The target is 2-amino-4-hydroxy-6-hydroxymethyldihydropteridine pyrophosphokinase from Deferribacterales.

Target sequence: MNSVRRIILALGSNIGDRERNFADALKALSSLIIIDKVSSVYSTASLLRDGQADYYNICCSGCTGLSTDKLLTFIKKTEKELGREQSARWQSRLIDIDIIDFGGEIHESEGLAVPHKETANRSFVLYPLRDVDADYVHPVSGMSIDRLIAGLKDDLDIKKIGDLSWR

Starting minibinder sequence: NLEEMKEILEKYKEEIAKEHLKLFKEVEEDSKNGEVDEKKDERLEELFEEKVEVHELIEEVEEEMEQ

Backbone model:
Amino acid sequence: MNSVRRIILALGSNIGDRERNFADALKALSSLIIIDKVSSVYSTASLLRDGQADYYNICCSGCTGLSTDKLLTFIKKTEKELGREQSARWQSRLIDIDIIDFGGEIHESEGLAVPHKETANRSFVLYPLRDVDADYVHPVSGMSIDRLIAGLKDDLDIKKIGDLSWR
Amino acid sequence: NLEEMKEILEKYKEEIAKEHLKLFKEVEEDSKNGEVDEKKDERLEELFEEKVEVHELIEEVEEEMEQ
Repeated sequence: MNSVRRIILALGSNIGDRERNFADALKALSSLIIIDKVSSVYSTASLLRDGQADYYNICCSGCTGLSTDKLLTFIKKTEKELGREQSARWQSRLIDIDIIDFGGEIHESEGLAVPHKETANRSFVLYPLRDVDADYVHPVSGMSIDRLIAGLKDDLDIKKIGDLSWR
Repeated sequence: NLEEMKEILEKYKEEIAKEHLKLFKEVEEDSKNGEVDEKKDERLEELFEEKVEVHELIEEVEEEMEQ
């Protein structure tokens, strides 16, 4: 028996050069995560009337020998370091990284929810998730990724905009 | 020199990651068939630990390059 687990992470960004933010994040994550697949980039239109930038989302799959607690700590460190390097000119968080799947396990504690609570209900999670795991099954509901997508109720007008060059 | 050392370590880290991913996919396939291979499990742990150690060495080299 080994500690290595298949994981899926969701990354989101709505400020600055969002594709570069993803590339920088994936490179940083690769120090302790072995990345297998990266989704296409998906966009949802801003609902704000002032023309703010669209929100971009991706998923990546891979594996790690980190425990859930250590993985979360590493992710939060990565988010903070990326925000610091891109300076105070960007007042908002540059990137959000969430744990979508950790070996199909269910983890709920203060500050940690795996799968992430919104996984089953958000197009901006499910579409990139299908790109990296077409056989995904939600560990609580038992629903396949295609059934989760078919049941979507959100109207975020999601669009695939291209692939990410990150290496 | 330090730059060459860093380049060598980065290449080695990439090689470890490739070997680890290949082996992990084998272990996943074995598991779908109800099979467990303890030697593969041990090797996965070893490869992950080695990747972490190499990464730590890279950070040390980077720190010295800043001096």

Every structure and every effect on binding described here was computed, and none was measured in an experiment.

The first mutant changed F to Y at position 24, in the binder's first helix, where the phenyl ring lay against the target's V4, R5, R6 and C63. Computed binding fell sharply from that of the starting design. The mutant could not be placed reliably on the target, so its contacts are unknown. One possibility is that the added hydroxyl had neither room nor a partner in this patch.

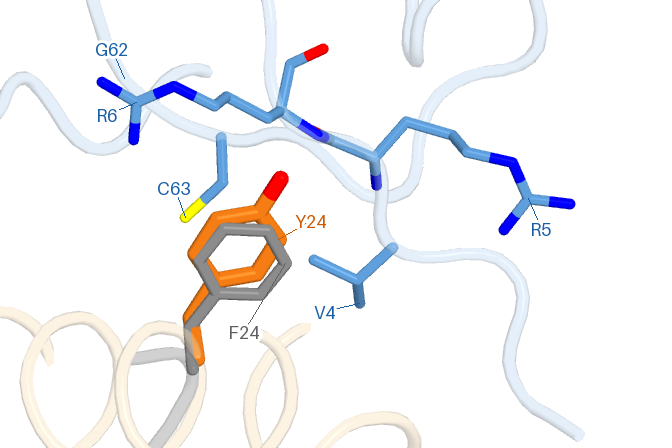
F to Y at position 24, laid onto the earlier pose near target V4, R5, R6 and C63, with the old side chain gray, the new one orange and target residues blue. Dashes in these pictures mark polar contacts in a single prediction; the discussion ignores those that don't recur across predictions.

Next came A to S at position 17, a first-helix residue whose methyl group touched the target's I34. This mutant underperformed the starting design badly in silico. It too lacked a dependable binding pose. Serine is more polar than alanine and less favorable in a helix, but no contacts were available to account for so large a drop.

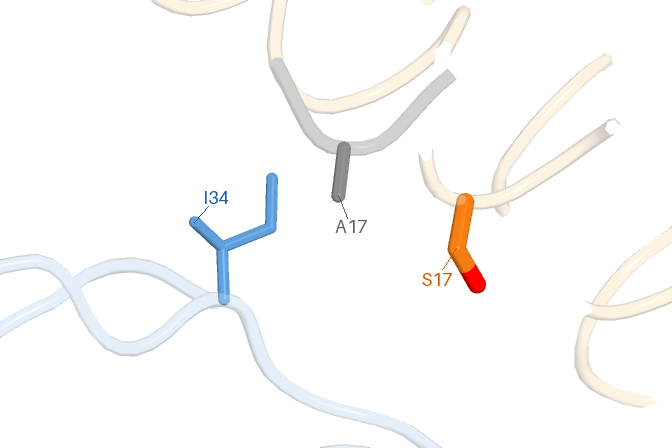
A to S at position 17, beside target I34.

E to D at position 14 shortened a first-helix side chain that formed a salt bridge with the target's C-terminal R167. The mutation was expected to hurt binding severely, and the modelled placement became uncertain. Aspartate keeps the charge but has less reach and suits a helix less well, either of which may have mattered.

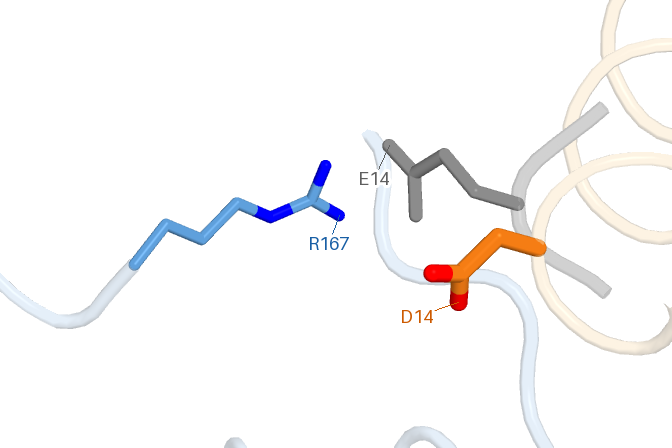
E to D at position 14, with target R167.

In the second helix, D to S at position 41 replaced a carboxylate that sat against the target's M1 and N2, hydrogen bonding to the M1 backbone and to N2. Computed binding went down. S41 made no lasting contact, and the first helix also sat differently: the binder's F20 position, then a histidine, and its F24 both left target V4, while F24 reached target I34 and D36. The aspartate probably helped hold the binder in register by tethering the target's N-terminus.

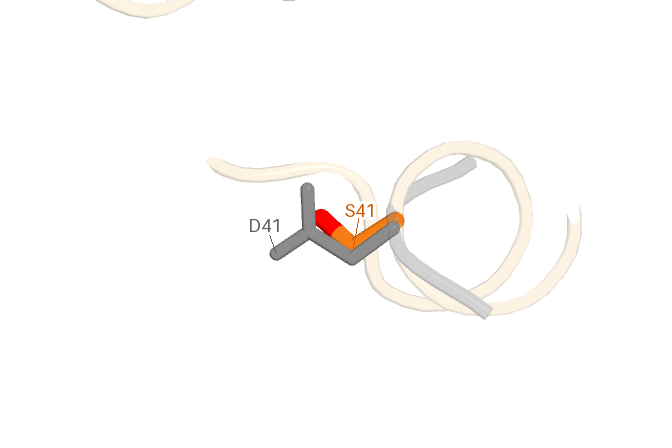
D to S at position 41, with the old binder laid onto the new pose and no target residue close enough to draw.

Another mutant put H to F at position 20, in the first helix, where histidine rested on the target's V4 and I34. It outperformed the starting design in silico and became the best design so far. F20 kept both contacts and added target C63. The binder's F48 also gained target I34, although the salt bridge from binder K25 to target D36 was lost. A fully nonpolar ring likely suited this hydrophobic patch better than a polar imidazole.

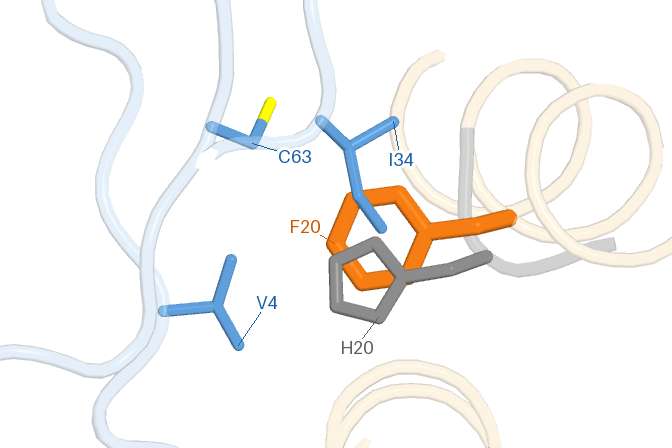
H to F at position 20, among target V4, I34 and C63.

With F20 in place, A to Y at position 17 enlarged a residue that now only grazed the target's I34. Predicted binding went down. Y17 lay against I34 and hydrogen bonded to the backbone of target I35, but the binder's L21 lost I34 and its D41 lost target N2. The bulky ring may have bought its own contacts by shifting more useful ones.

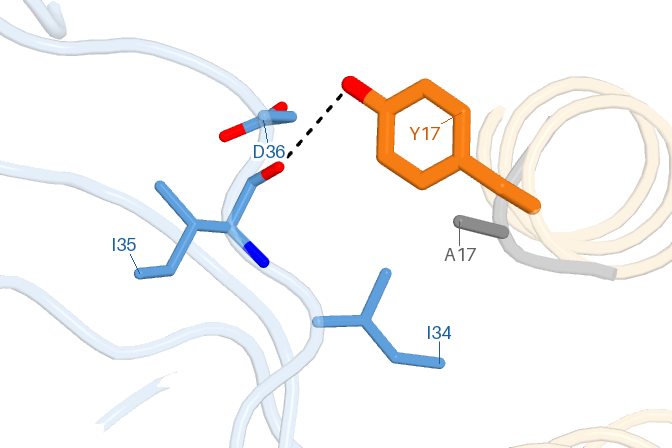
A to Y at position 17, near target I34, I35 and D36.

K to M at position 51 altered a second-helix lysine that hydrogen bonded to the backbone of target S30 and I33 and leaned on I34. Computed binding was essentially unchanged, and the mutation was not kept. M51 traded the hydrogen bonds for contact with target S31, L32 and I34, while the binder's K13 picked up the S30 backbone. In this setting the gains and losses apparently balanced.

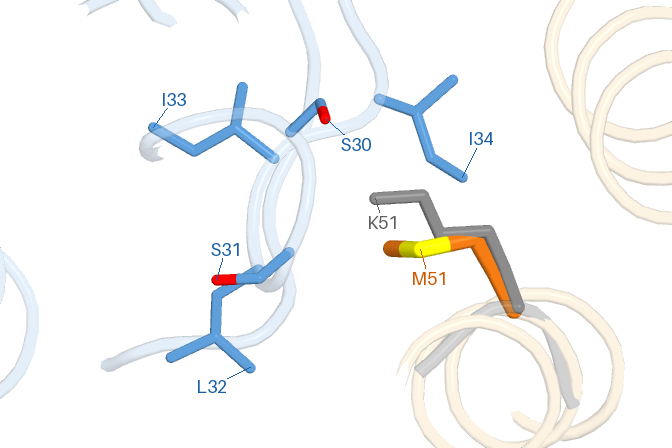
K to M at position 51, along target S30 to I34.

F to A at position 48 removed a second-helix ring seated among the target's L32, I34, T64 and G65. The mutant fell far below the best design so far in silico. A48 had no consistent contact with the target. The ring probably served as a main anchor, covering nonpolar surface that a methyl group could not reach.

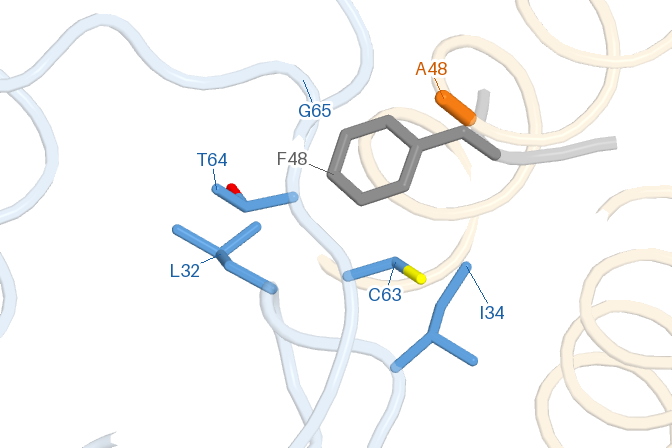
F to A at position 48, with target L32, I34, T64 and G65.

A double mutant combined E to W at position 28 with D to N at position 41. The first-helix glutamate had formed a salt bridge with the target's R6, and the aspartate had held target M1 and N2. Together they were expected to hurt binding greatly. Neither new residue stayed in touch with the target. The blame could not be divided, though N41 echoed S41 in losing the N-terminus once the negative charge was gone.

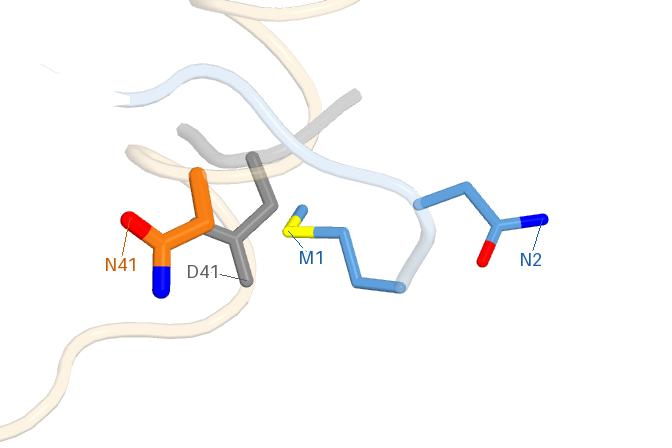
D to N at position 41, beside target M1 and N2.

L to M at position 21 exchanged a first-helix residue that contacted the target's I34 and D36. Computed binding held about level, so leucine stayed. M21 retained both contacts and extended to target C63. The two side chains are similar in size and hydrophobicity, and the extra reach seemed to add little.

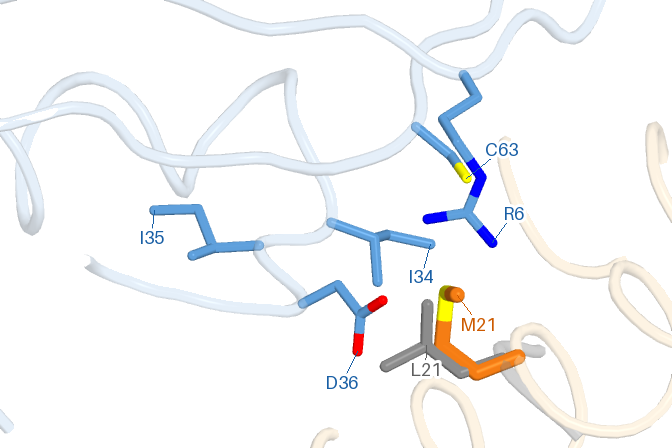
L to M at position 21, with target I34, D36 and C63.

Position 17, where alanine lightly brushed the target's I34, was then changed from A to N. In silico the mutant matched the best design so far, and it was not carried forward. N17 touched I34 and the binder's K25 regained target D36, while the binder's F48 exchanged target L32 and I34 for L66. Since serine had fared much worse and tyrosine worse, neither size nor polarity alone explained this position.

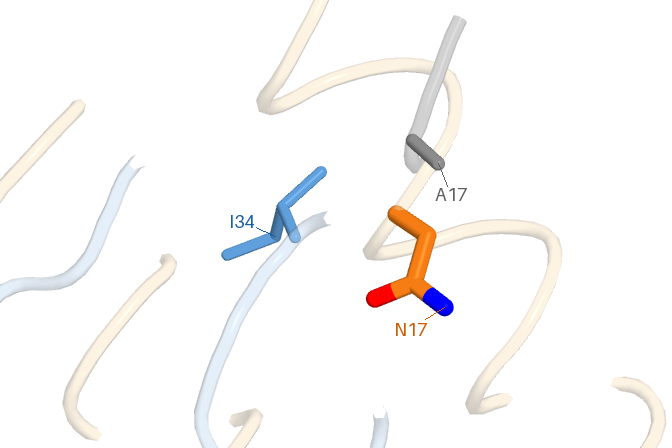
A to N at position 17, next to target I34.

F to L at position 24 was paired with K to Y at position 51. F24 had touched the target's V4, R6 and C63, and K51 had contacted I34 and bonded to the S30 and I33 backbone. The pair was expected neither to help nor to hurt, and was left behind. L24 kept only C63, whereas Y51 reproduced the lysine's contacts. A smaller nonpolar residue thus seemed tolerable at 24, though one mutation could have offset the other.

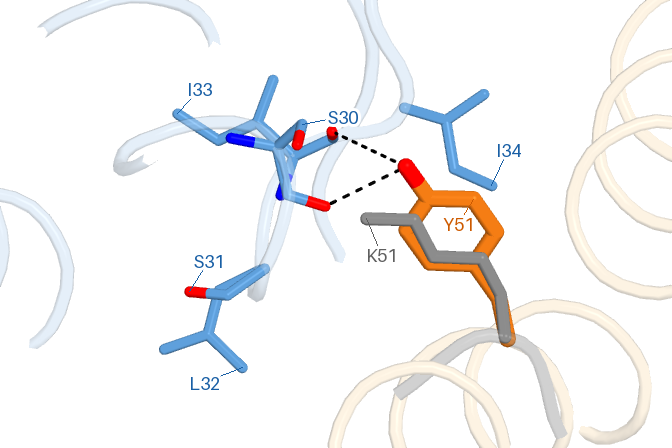
K to Y at position 51, along target S30 to I34.

E to Q at position 28 took the charge from the binder's salt bridge with target R6. Computed binding hardly moved, and glutamate was retained. Q28 did not settle against the target, and the binder's K51 lost its bond to the target's I33 backbone. The salt bridge therefore appeared dispensable, which pointed to N41 or the bulk of W28 as the problem in the earlier double mutant.

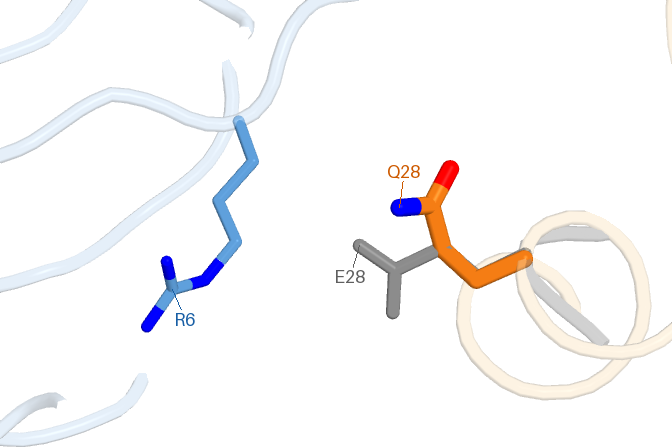
E to Q at position 28, with target R6.

The next mutant carried K to Y at position 13 and E to P at position 45. K13, in the first helix, had been only marginally in contact with the target's S30, while E45, in the second, lay against N2 and hydrogen bonded to the S3 backbone. Computed binding dropped steeply. Y13 bonded to the S30 backbone, and P45 kept N2 but lost S3. Proline disrupts helical hydrogen bonding and was the likelier cause, but neither mutation was tested alone.

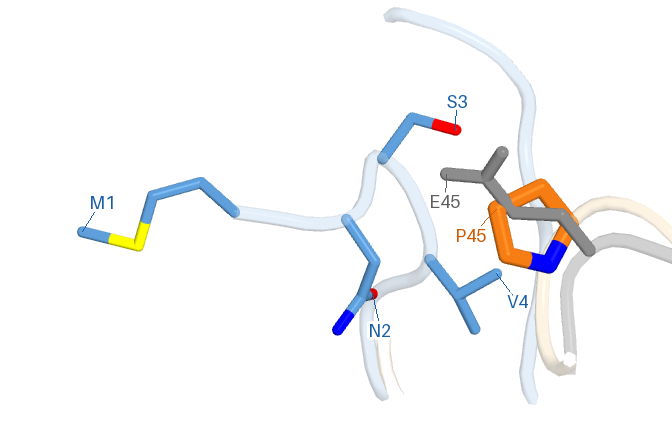
E to P at position 45, beside target M1, N2, S3 and V4.

K to R at position 25 came together with F to Y at position 48. K25, in the first helix, had no stable partner on the target, and F48 sat among target L32, I34, T64 and G65. This mutant outperformed the best design so far in silico and replaced it, with both mutations carried forward. Y48 preserved the ring's contacts and added hydrogen bonds to T64 and to the backbone of L32 and G65. R25 formed a salt bridge with target D36, despite approaching the positive R6. Either the hydroxyl or the arginine's longer reach could have produced the gain.

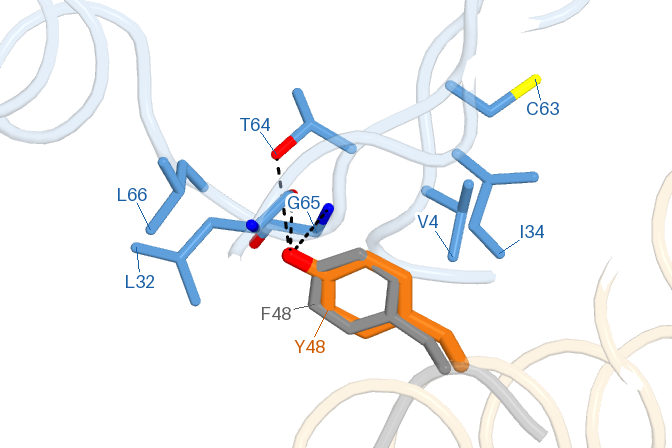
F to Y at position 48, with target L32, I34, T64 and G65.

L to E at position 21 introduced a charge where leucine met the target's I34 and D36. The mutant underperformed the best design so far by a wide margin in silico. E21 formed a salt bridge with target R6 but lost I34 and sat near the negative D36, and the binder's R25 lost its bridge to D36. With methionine tolerated here, the likely trouble was an acid replacing nonpolar contact right beside another acid.

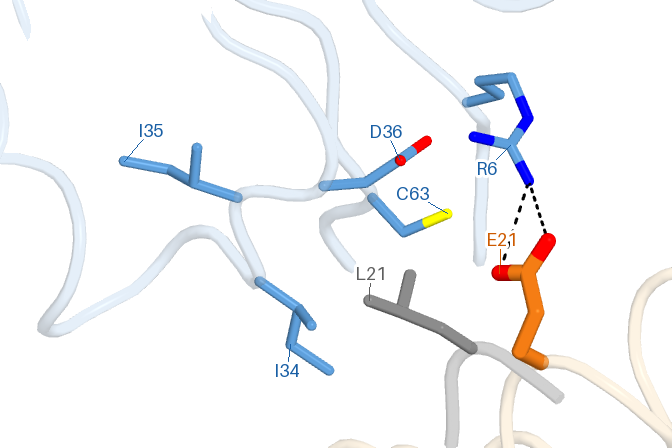
L to E at position 21, near target R6, I34 and D36.

K to M at position 51 was tried again, now alongside R25 and Y48. Here the lysine bonded to the backbone of target S30, S31 and I33 and touched I34. Computed binding went up, and the mutation was kept. M51 again lay against target S31, L32 and I34, and the binder's K13 now bonded to both the backbone and side chain of target S30. Since the same mutation had been neutral before, its value seemed to depend on its surroundings, perhaps on Y48 one helical turn away.

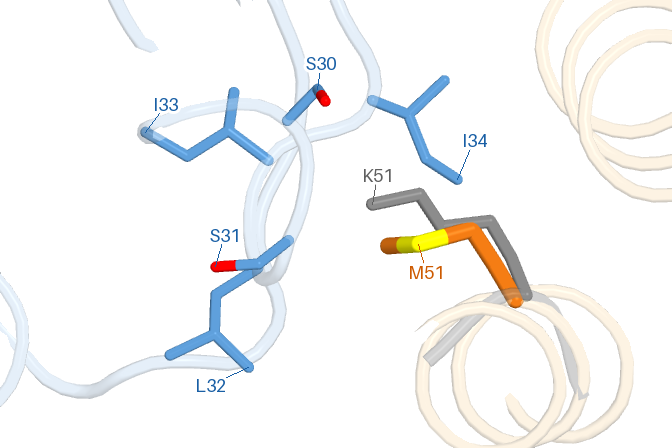
K to M at position 51 in the design carrying R25 and Y48, along target S30 to I34.

That mutant was the best design overall. It carried F20, R25, Y48 and M51, far outperformed the starting design in silico, and had a confidently predicted interface.

Final sequence: NLEEMKEILEKYKEEIAKEFLKLFREVEEDSKNGEVDEKKDERLEELYEEMVEVHELIEEVEEEMEQ

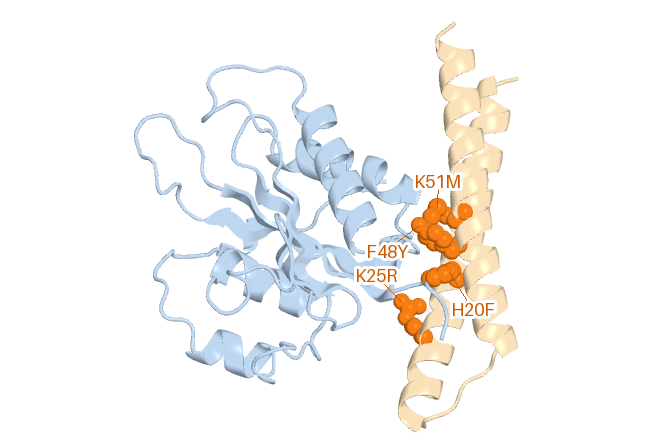
The final complex, with the target pale blue, the binder pale orange and side chains that differ from the start shown as orange spheres.

For this target, the predictions favor a nonpolar core over V4, L32, I34 and C63. On the binder, that means phenylalanine at 20, leucine or methionine at 21, a nonpolar residue at 24, and an aromatic ring at 48. Tyrosine at 48 can also bond to target L32, T64 and G65, though its gain was seen only together with arginine at 25, facing target D36. With those two present, methionine is preferred at 51.

Around that core, the predictions favor aspartate at binder position 41 for the target's N-terminus and glutamate at 14, although the latter's bridge to target R167 was absent from the final model. The charge at 28 appears optional. They argue against tyrosine at 24, serine or tyrosine at 17, aspartate at 14, an acid at 21, serine at 41, alanine at 48, and probably proline at 45.